The target was a lipocalin-like domain-containing protein from Flavobacterium caeni.

Target sequence: MKKILLIALCALTFACSSSDDSSQPTVPNTPSETQHLSGRWNLSHKSVNGQIQAISDCEDQYNYYQFSADGGAIVGKFRMYQIGMTNYCEQSTTEGEYEIENGVMTYTKSSGYVSKYNVISANDLTIKLEMFYYTTNLGEVNVPQNERVIEICNKAE

Starting minibinder sequence: MEKKTYEVKIEVDENEQIRIKPQNKDYDYKISAKRKIPDSDEFEDVPDLIKEDDNSITFKPKDPNTFILTIEEEEKE

Computed backbone of the complex, before any changes:
């Protein structure tokens, strides 16, 4: 860990500018935050202000986030509602790009609308997300903490 | 065998895909849609409504739009 400023003086000007700063390999096995998110994640638990919320079961399908390693994202939302004598499954699918910085995931839809989530936890089996900001055609919304939706999603196979 | 008709208003964002599927297999469905004409209070028929074998209908507008679905339900014999 003592690399250092000494090196910065002589070889480092070249090394820092050509290899050390811009091309220094992260130890090849240091995972990035996006590497933990790659894959499909199906909603298993939803809460608001500590209160468990019902989640939609639409033909055994649940809301999901699908992230690719290159930063692509697909988000699917399901809602069941009744019209007349019949229930209808509504599926909303959007696509766009995601990035993670300082524990915050930003999802930018292809429409240009943005959603931001705190990544409360993430591992190979589950992710826990809290949406705290989004935009609409009416402007931006900062979600008060007691109204934030917290989602726990399980990794799909 | 009573036919019943309903209207549903749907707002769809640019490039959002909305798929709607009726769940009750004991009914026959006839579904049509109209979309809002830009800069107007009027609606026009959707000329290329995509309807699947499972009675689902899918919308994916290039620009944000409003749709009105007309759904006719009839219980099967």
């Amino acid at each position: 860990m003592k690399k250092i400023l000494l090196i910065a003086l002589c070889a480092l000007t070249f090394a820092c500018s050509s290899s050390d700063d811009s091309s220094q390999p992260t130890v090849p096995n240091t995972p990035s935050e996006t590497q933990h998110l790659s894959g499909r994640w199906n909603l298993s638990h939803k809460s608001v202000n500590g209160q468990i919320q019902a989640i939609s079961d639409c033909e055994d399908q649940y809301n999901y986030y699908q992230f690719s390693a290159d930063g692509g994202a697909i988000v699917g939302k399901f809602r069941m509602y009744q019209i007349g004598m019949t229930n209808y499954c509504e599926q909303s699918t959007t696509e766009g790009e995601y990035e993670i910085e300082n524990g915050v995931m930003t999802y930018t839809k292809s429409s240009g609308y943005v959603s931001k989530y705190n990544v409360i936890s993430a591992n190979d089996l589950t992710i826990k997300l809290e949406m705290f900001y989004y935009t609409t055609n009416l402007g931006e919304v900062n979600v008060p903490q007691n109204e934030r939706v917290i989602e726990i999603c399980n990794k799909a196979e | 065998m009573e036919k019943k008709t309903y209207e549903v208003k749907i707002e769809v964002d640019e490039n959002e895909q909305i798929r709607i599927k009726p769940q009750n297999k004991d009914y026959d469905y006839k579904i049509s849609a109209k979309r809002k004409i830009p800069d107007s209070d009027e609606f026009e028929d959707v000329p290329d409504l995509i309807k699947e074998d499972d009675n689902s209908i899918t919308f994916k507008p290039k620009d944000p739009n409003t749709f009105i679905l007309t759904i006719e339900e009839e219980e099967k014999e």

All structures and effects on binding described here came from computation, and none was measured in an experiment.

The first variant, Q23M, was predicted to weaken binding. In the starting binder, loop residue Q23 lay against target E59, M80, N87, Y88 and C89, with a backbone hydrogen bond to N87. Methionine kept that bond and reached target C58, but lost touch with E59 and M80. The binder also lost the salt bridge from its K21 to target E59 and the hydrogen bond from its E73 to target Y88. The polar glutamine may have been the better fit beside an acidic target residue. The starting design remained the baseline.

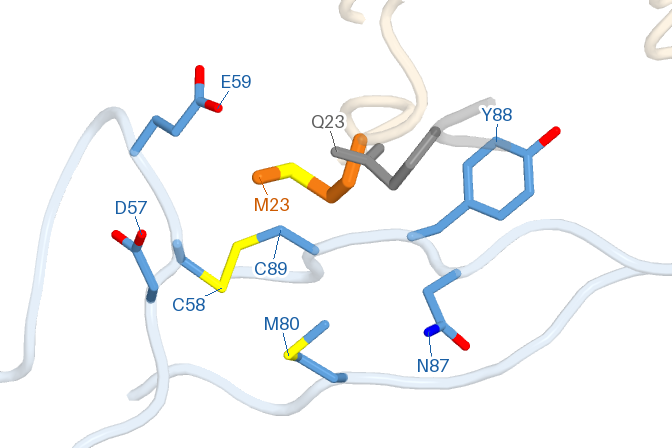
Q23M beside target E59, M80 and N87 to C89, with the old side chain in gray, the new one in orange and target residues in blue. These views use one predicted model apiece and draw its polar contacts as dashes; the discussion ignores those that don't recur across predictions.

E14L+Q17D was expected to hurt binding considerably. Leucine at binder loop position 14 added target Y113 to an existing contact with S111, and aspartate at 17, on the binder's second strand, preserved the backbone hydrogen bond to target T93. Farther away, the salt bridge between binder K21 and target E59 disappeared. Aspartate is generally a poor strand former, which may have mattered, but neither mutation was tested alone.

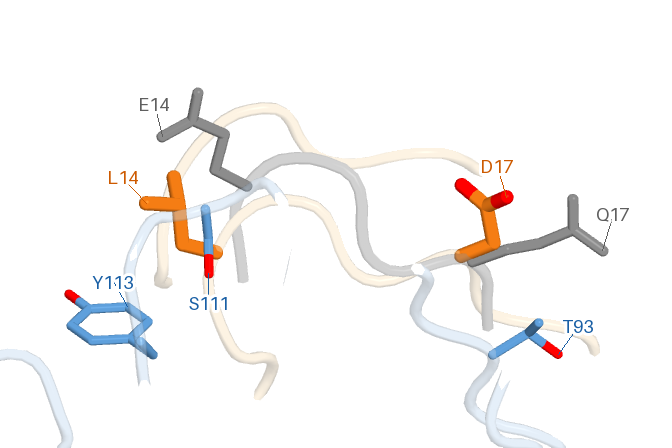
E14L+Q17D with target T93, S111 and Y113.

With R19H+P22F, predicted binding weakened sharply. Both positions belonged to the binder's second strand, where R19 had paired through its backbone with target Q91 and P22 had rested against target Y88. The variant could not be placed reliably on the target, so its contacts were unknown. Exchanging a compact proline for a bulky aromatic ring might have disturbed the strand pairing, although the histidine could also have been responsible.

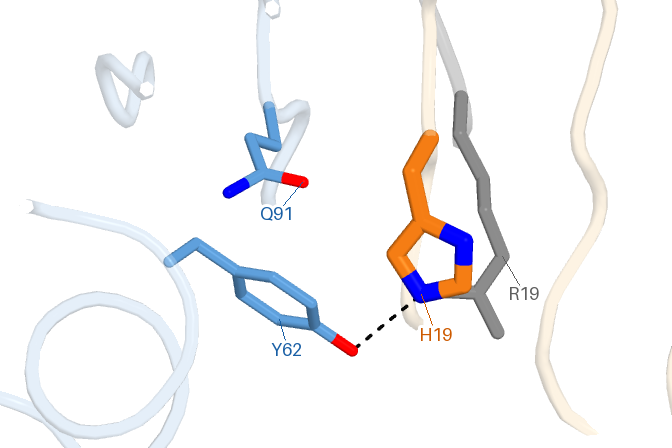
The R19H mutation with target Y62 and Q91.

N24D+E73Q was predicted to strengthen binding. Binder loop residue 24 touched target T86 both before and after. On the binder's seventh strand, Q73 retained the hydrogen bonds that glutamate had made to target T86 and Y88, settled against T86 and added a hydrogen bond to the backbone of target I83. Binder I20, Y27 and Y29 also gained contacts with target E90, T86 and Y88, respectively. An amide can donate a hydrogen bond to a backbone carbonyl, which a charged carboxylate cannot, so glutamine offered a plausible explanation, though its effect was not separated from that of N24D. This variant became the baseline.

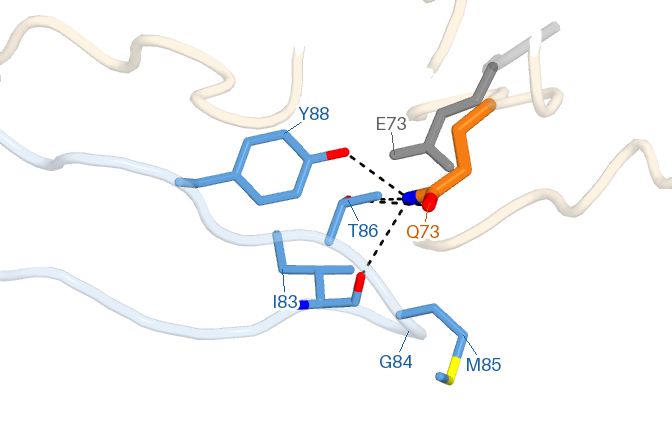
The E73Q mutation with target I83, G84, M85, T86 and Y88.

Q17V was expected to hurt. Valine made the same backbone hydrogen bond to target T93 as glutamine, while the distant bond from binder Q73 to the target I83 backbone was lost. Valine usually suits a strand, so neither its shape nor the local contacts readily explained the result.

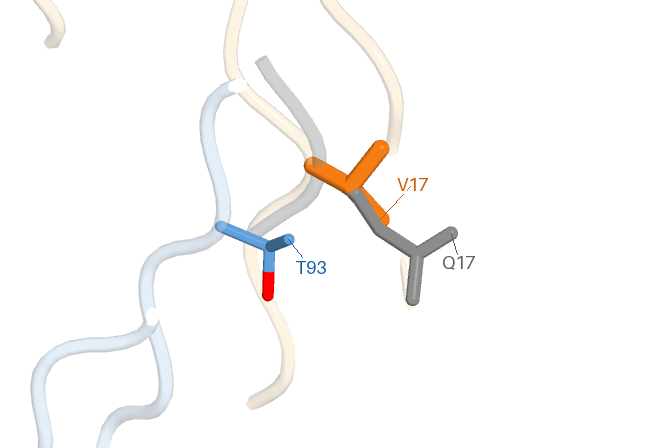
Q17V next to target T93.

The prediction for Y6W+E14R was weaker binding. Tryptophan on the binder's first strand covered target I83 and G84, as tyrosine had, and arginine at 14 only grazed target S110 and S111, much as glutamate had grazed S111. Meanwhile, binder D24 and Y27 lost contact with target T86, and binder Y29 with target Y88. The larger side chains may have unsettled neighboring packing while adding little of their own.

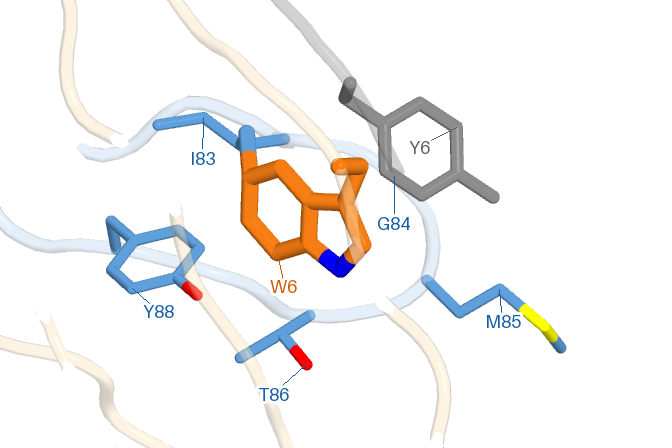
The Y6W mutation with target I83 to T86 and Y88.

Q23M, tried again on the N24D+E73Q baseline, was predicted to weaken binding greatly. Methionine once more kept the backbone bond to target N87 and traded target M80 for C58, and this time binder I20 also came away from target Y88. A loss in both backgrounds suggested that the glutamine side chain itself mattered.

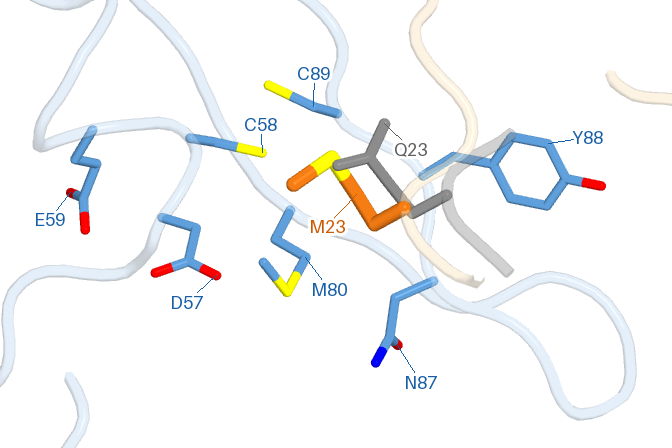
Q23M on the N24D+E73Q baseline, with target D57 to E59, M80 and N87 to C89.

I20L was expected to hurt binding. On the binder's second strand, either side chain lay against target Y88 and E90, but the leucine variant lacked the hydrogen bond from binder Q73 to the target I83 backbone. Isoleucine branches closer to the backbone and favors strands, so it may have held this region in a better shape.

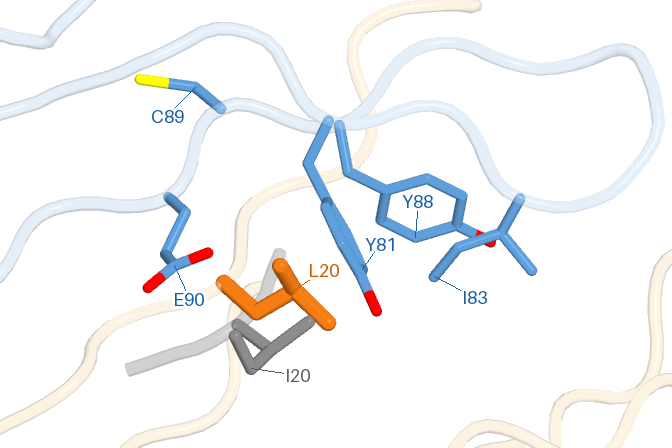
I20L with target Y81, I83, Y88, C89 and E90.

Q73M was predicted to weaken binding. Methionine still touched target T86 but gave up glutamine's hydrogen bonds to T86, Y88 and the I83 backbone. Because the side chains were similar in length and nothing else was mutated, the result pointed to a need for hydrogen bonding at this binder position.

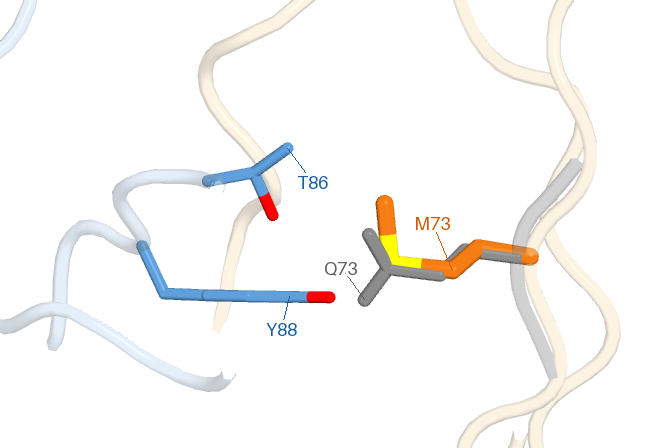
Q73M with target T86 and Y88, the old binder superimposed on the new pose.

For I71G, the expected harm to binding was large. I71, on the binder's seventh strand, had supported the ring of target Y88, whereas glycine made no consistent contact. The binder shifted on the target and picked up contacts with target R79, Y113 and C58, but its E16, Q23 and Y27 lost their interactions with target S92, M80 and T86, respectively. Removing the side chain probably left a gap beside Y88 and may also have loosened the binder's sheet.

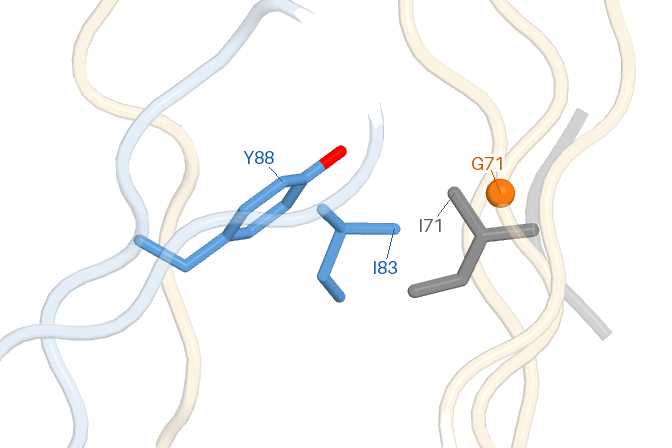
I71G with target I83 and Y88.

E16Q+D24L was predicted to weaken binding severely. Binder loop residue E16 had hydrogen-bonded to target S92 and leaned on target T94, while D24 had touched target T86. No dependable binding arrangement emerged for the variant. Each mutation removed a negative charge, and leucine put a hydrophobic group into a polar loop, but the cause could not be assigned to either.

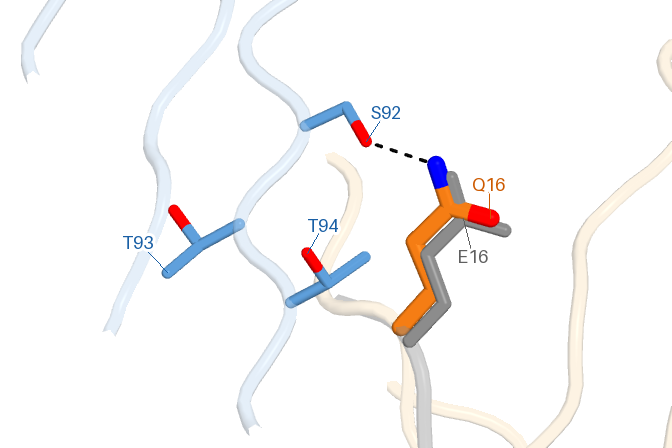
The E16Q mutation with target S92, T93 and T94.

Q23L+Y29W was expected to hurt a great deal. Leucine kept the contacts of binder Q23 and added target E59, but tryptophan on the binder's third strand only brushed target Y88, against which tyrosine had packed. Binder Y27 lost target T86, and binder Q73 lost its bond to the target I83 backbone. The larger ring may have fitted poorly, and leucine may have shared methionine's drawback of lacking an amide.

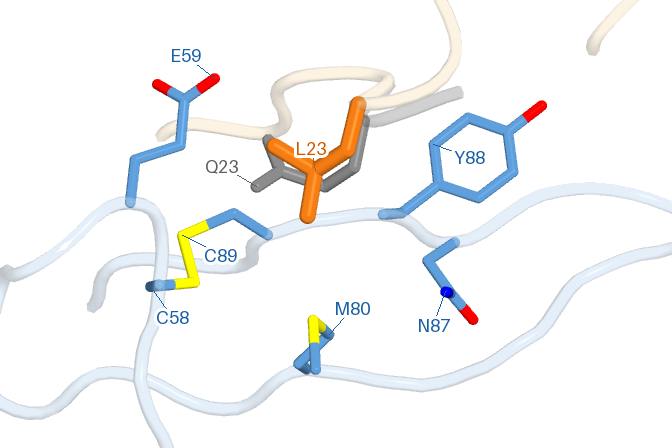
The Q23L mutation with target C58, E59, M80 and N87 to C89.

A large drop in predicted binding followed D13N+Y29E. Binder loop residue D13 had rested on target Y113, and asparagine made no lasting contact there. Glutamate at 29 added hydrogen bonds to target T86 and Y88 and touched both residues, while binder Q23 lost target M80. New hydrogen bonds were therefore no guarantee of improvement: the cost of partly burying a charge, or of losing the contact at 13, may have outweighed them.

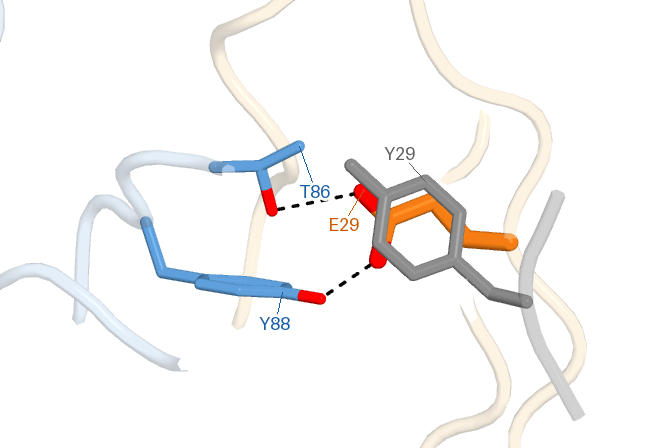
The Y29E mutation with target T86 and Y88.

D13M+Q23Y was predicted to weaken binding substantially. It replaced the binder's aspartate beside target Y113 and its glutamine beside target M80 and N87 to C89, and the resulting complex was too uncertain for contacts to be read. The outcome agreed with the earlier losses at both positions without showing which mattered more.

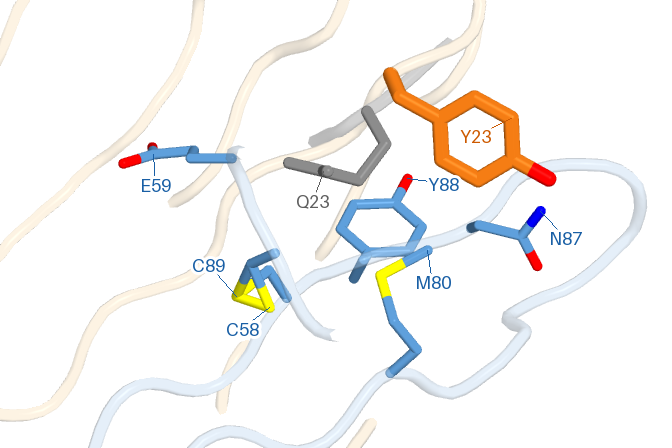
The Q23Y mutation with target C58, E59, M80 and N87 to C89, the variant superimposed on the earlier design's pose.

Y29I was expected to leave binding essentially unchanged. Isoleucine contacted target T86 where tyrosine had contacted target Y88. Binder I71 gained target I83, while binder I20 lost target E90. These exchanges may have balanced out, suggesting that position 29 did not require an aromatic ring. The baseline kept its tyrosine.

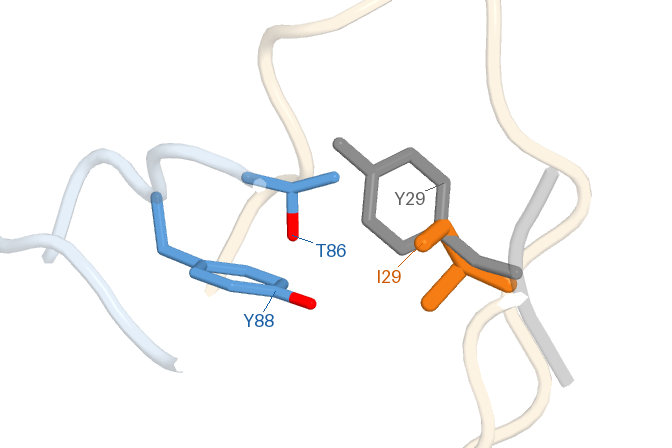
Y29I with target T86 and Y88.

K21Y was predicted to weaken binding markedly. On the binder's second strand, lysine had formed a salt bridge with target E59. Tyrosine kept the backbone bond to target C89, packed against C89 and target Y62, and hydrogen-bonded to Y62, but could not replace the charge pairing. Binder Q23 also lost target M80, and binder D24 and Y27 lost target T86. The new aromatic contacts apparently did not repay these losses.

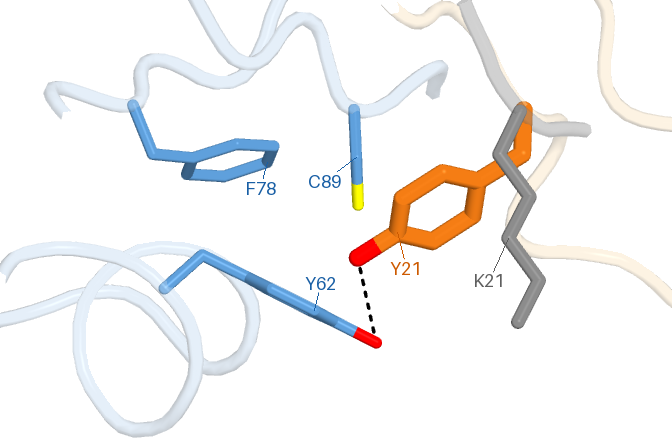
K21Y with target Y62, F78 and C89, the old binder superimposed on the new pose.

E14A was expected to help binding. Alanine in this binder loop made only glancing contact with target S111, as glutamate had, so the local contacts did not explain the gain. Elsewhere, binder I31 reached target Y88 and binder I71 reached target I83. Removing a flexible, charged side chain that did little at the interface may have let the binder settle more closely. The mutation was kept.

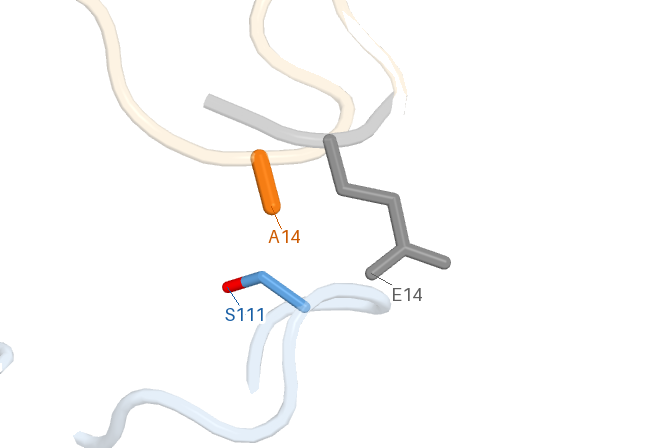
E14A next to target S111.

The best design overall carried E14A+N24D+E73Q. It was predicted to bind much more strongly than the starting design, and its interface was modelled with confidence.

Final sequence: MEKKTYEVKIEVDANEQIRIKPQDKDYDYKISAKRKIPDSDEFEDVPDLIKEDDNSITFKPKDPNTFILTIEQEEKE

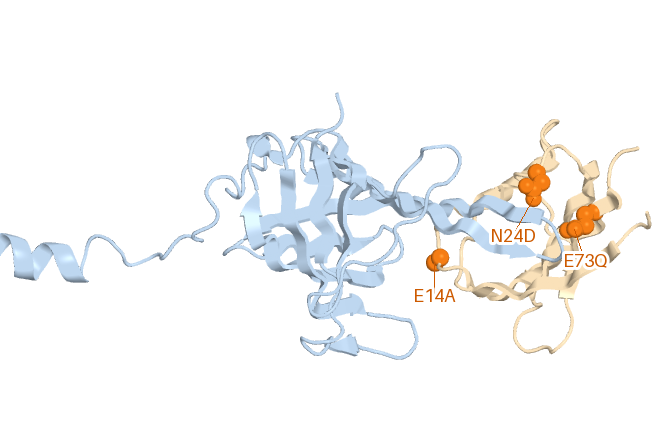
The whole final complex, with the target in pale blue, the binder in pale orange and the side chains that differ from the start as orange spheres.

For this target, the predictions favored a binder that paired its backbone, through positions 17, 19, 21 and 23, with target T93, Q91, C89 and N87. Around that pairing, binder I20, P22, Y29, I31 and I71 packed against target Y88, while Y6, V8 and I71 covered target I83. Isoleucine was preferred to leucine at 20 and strongly to glycine at 71, and either tyrosine or isoleucine served at 29.

The favored polar residues on the binder were lysine at 21 to pair with target E59, glutamine at 17 and 23, and glutamine at 73 to hydrogen-bond with target T86, Y88 and the nearby backbone. The best design also had D13 pairing with target K109, E16 bonding to target S92 and D24 bonding to the target N87 backbone, although these positions were only ever mutated alongside others. At the peripheral position 14, a small alanine was favored. The predictions argued against replacing K21, Q23 or Q73 with hydrophobic or aromatic side chains, stripping away the packing beside target Y88, or adding bulk that gained local contacts at the expense of established ones.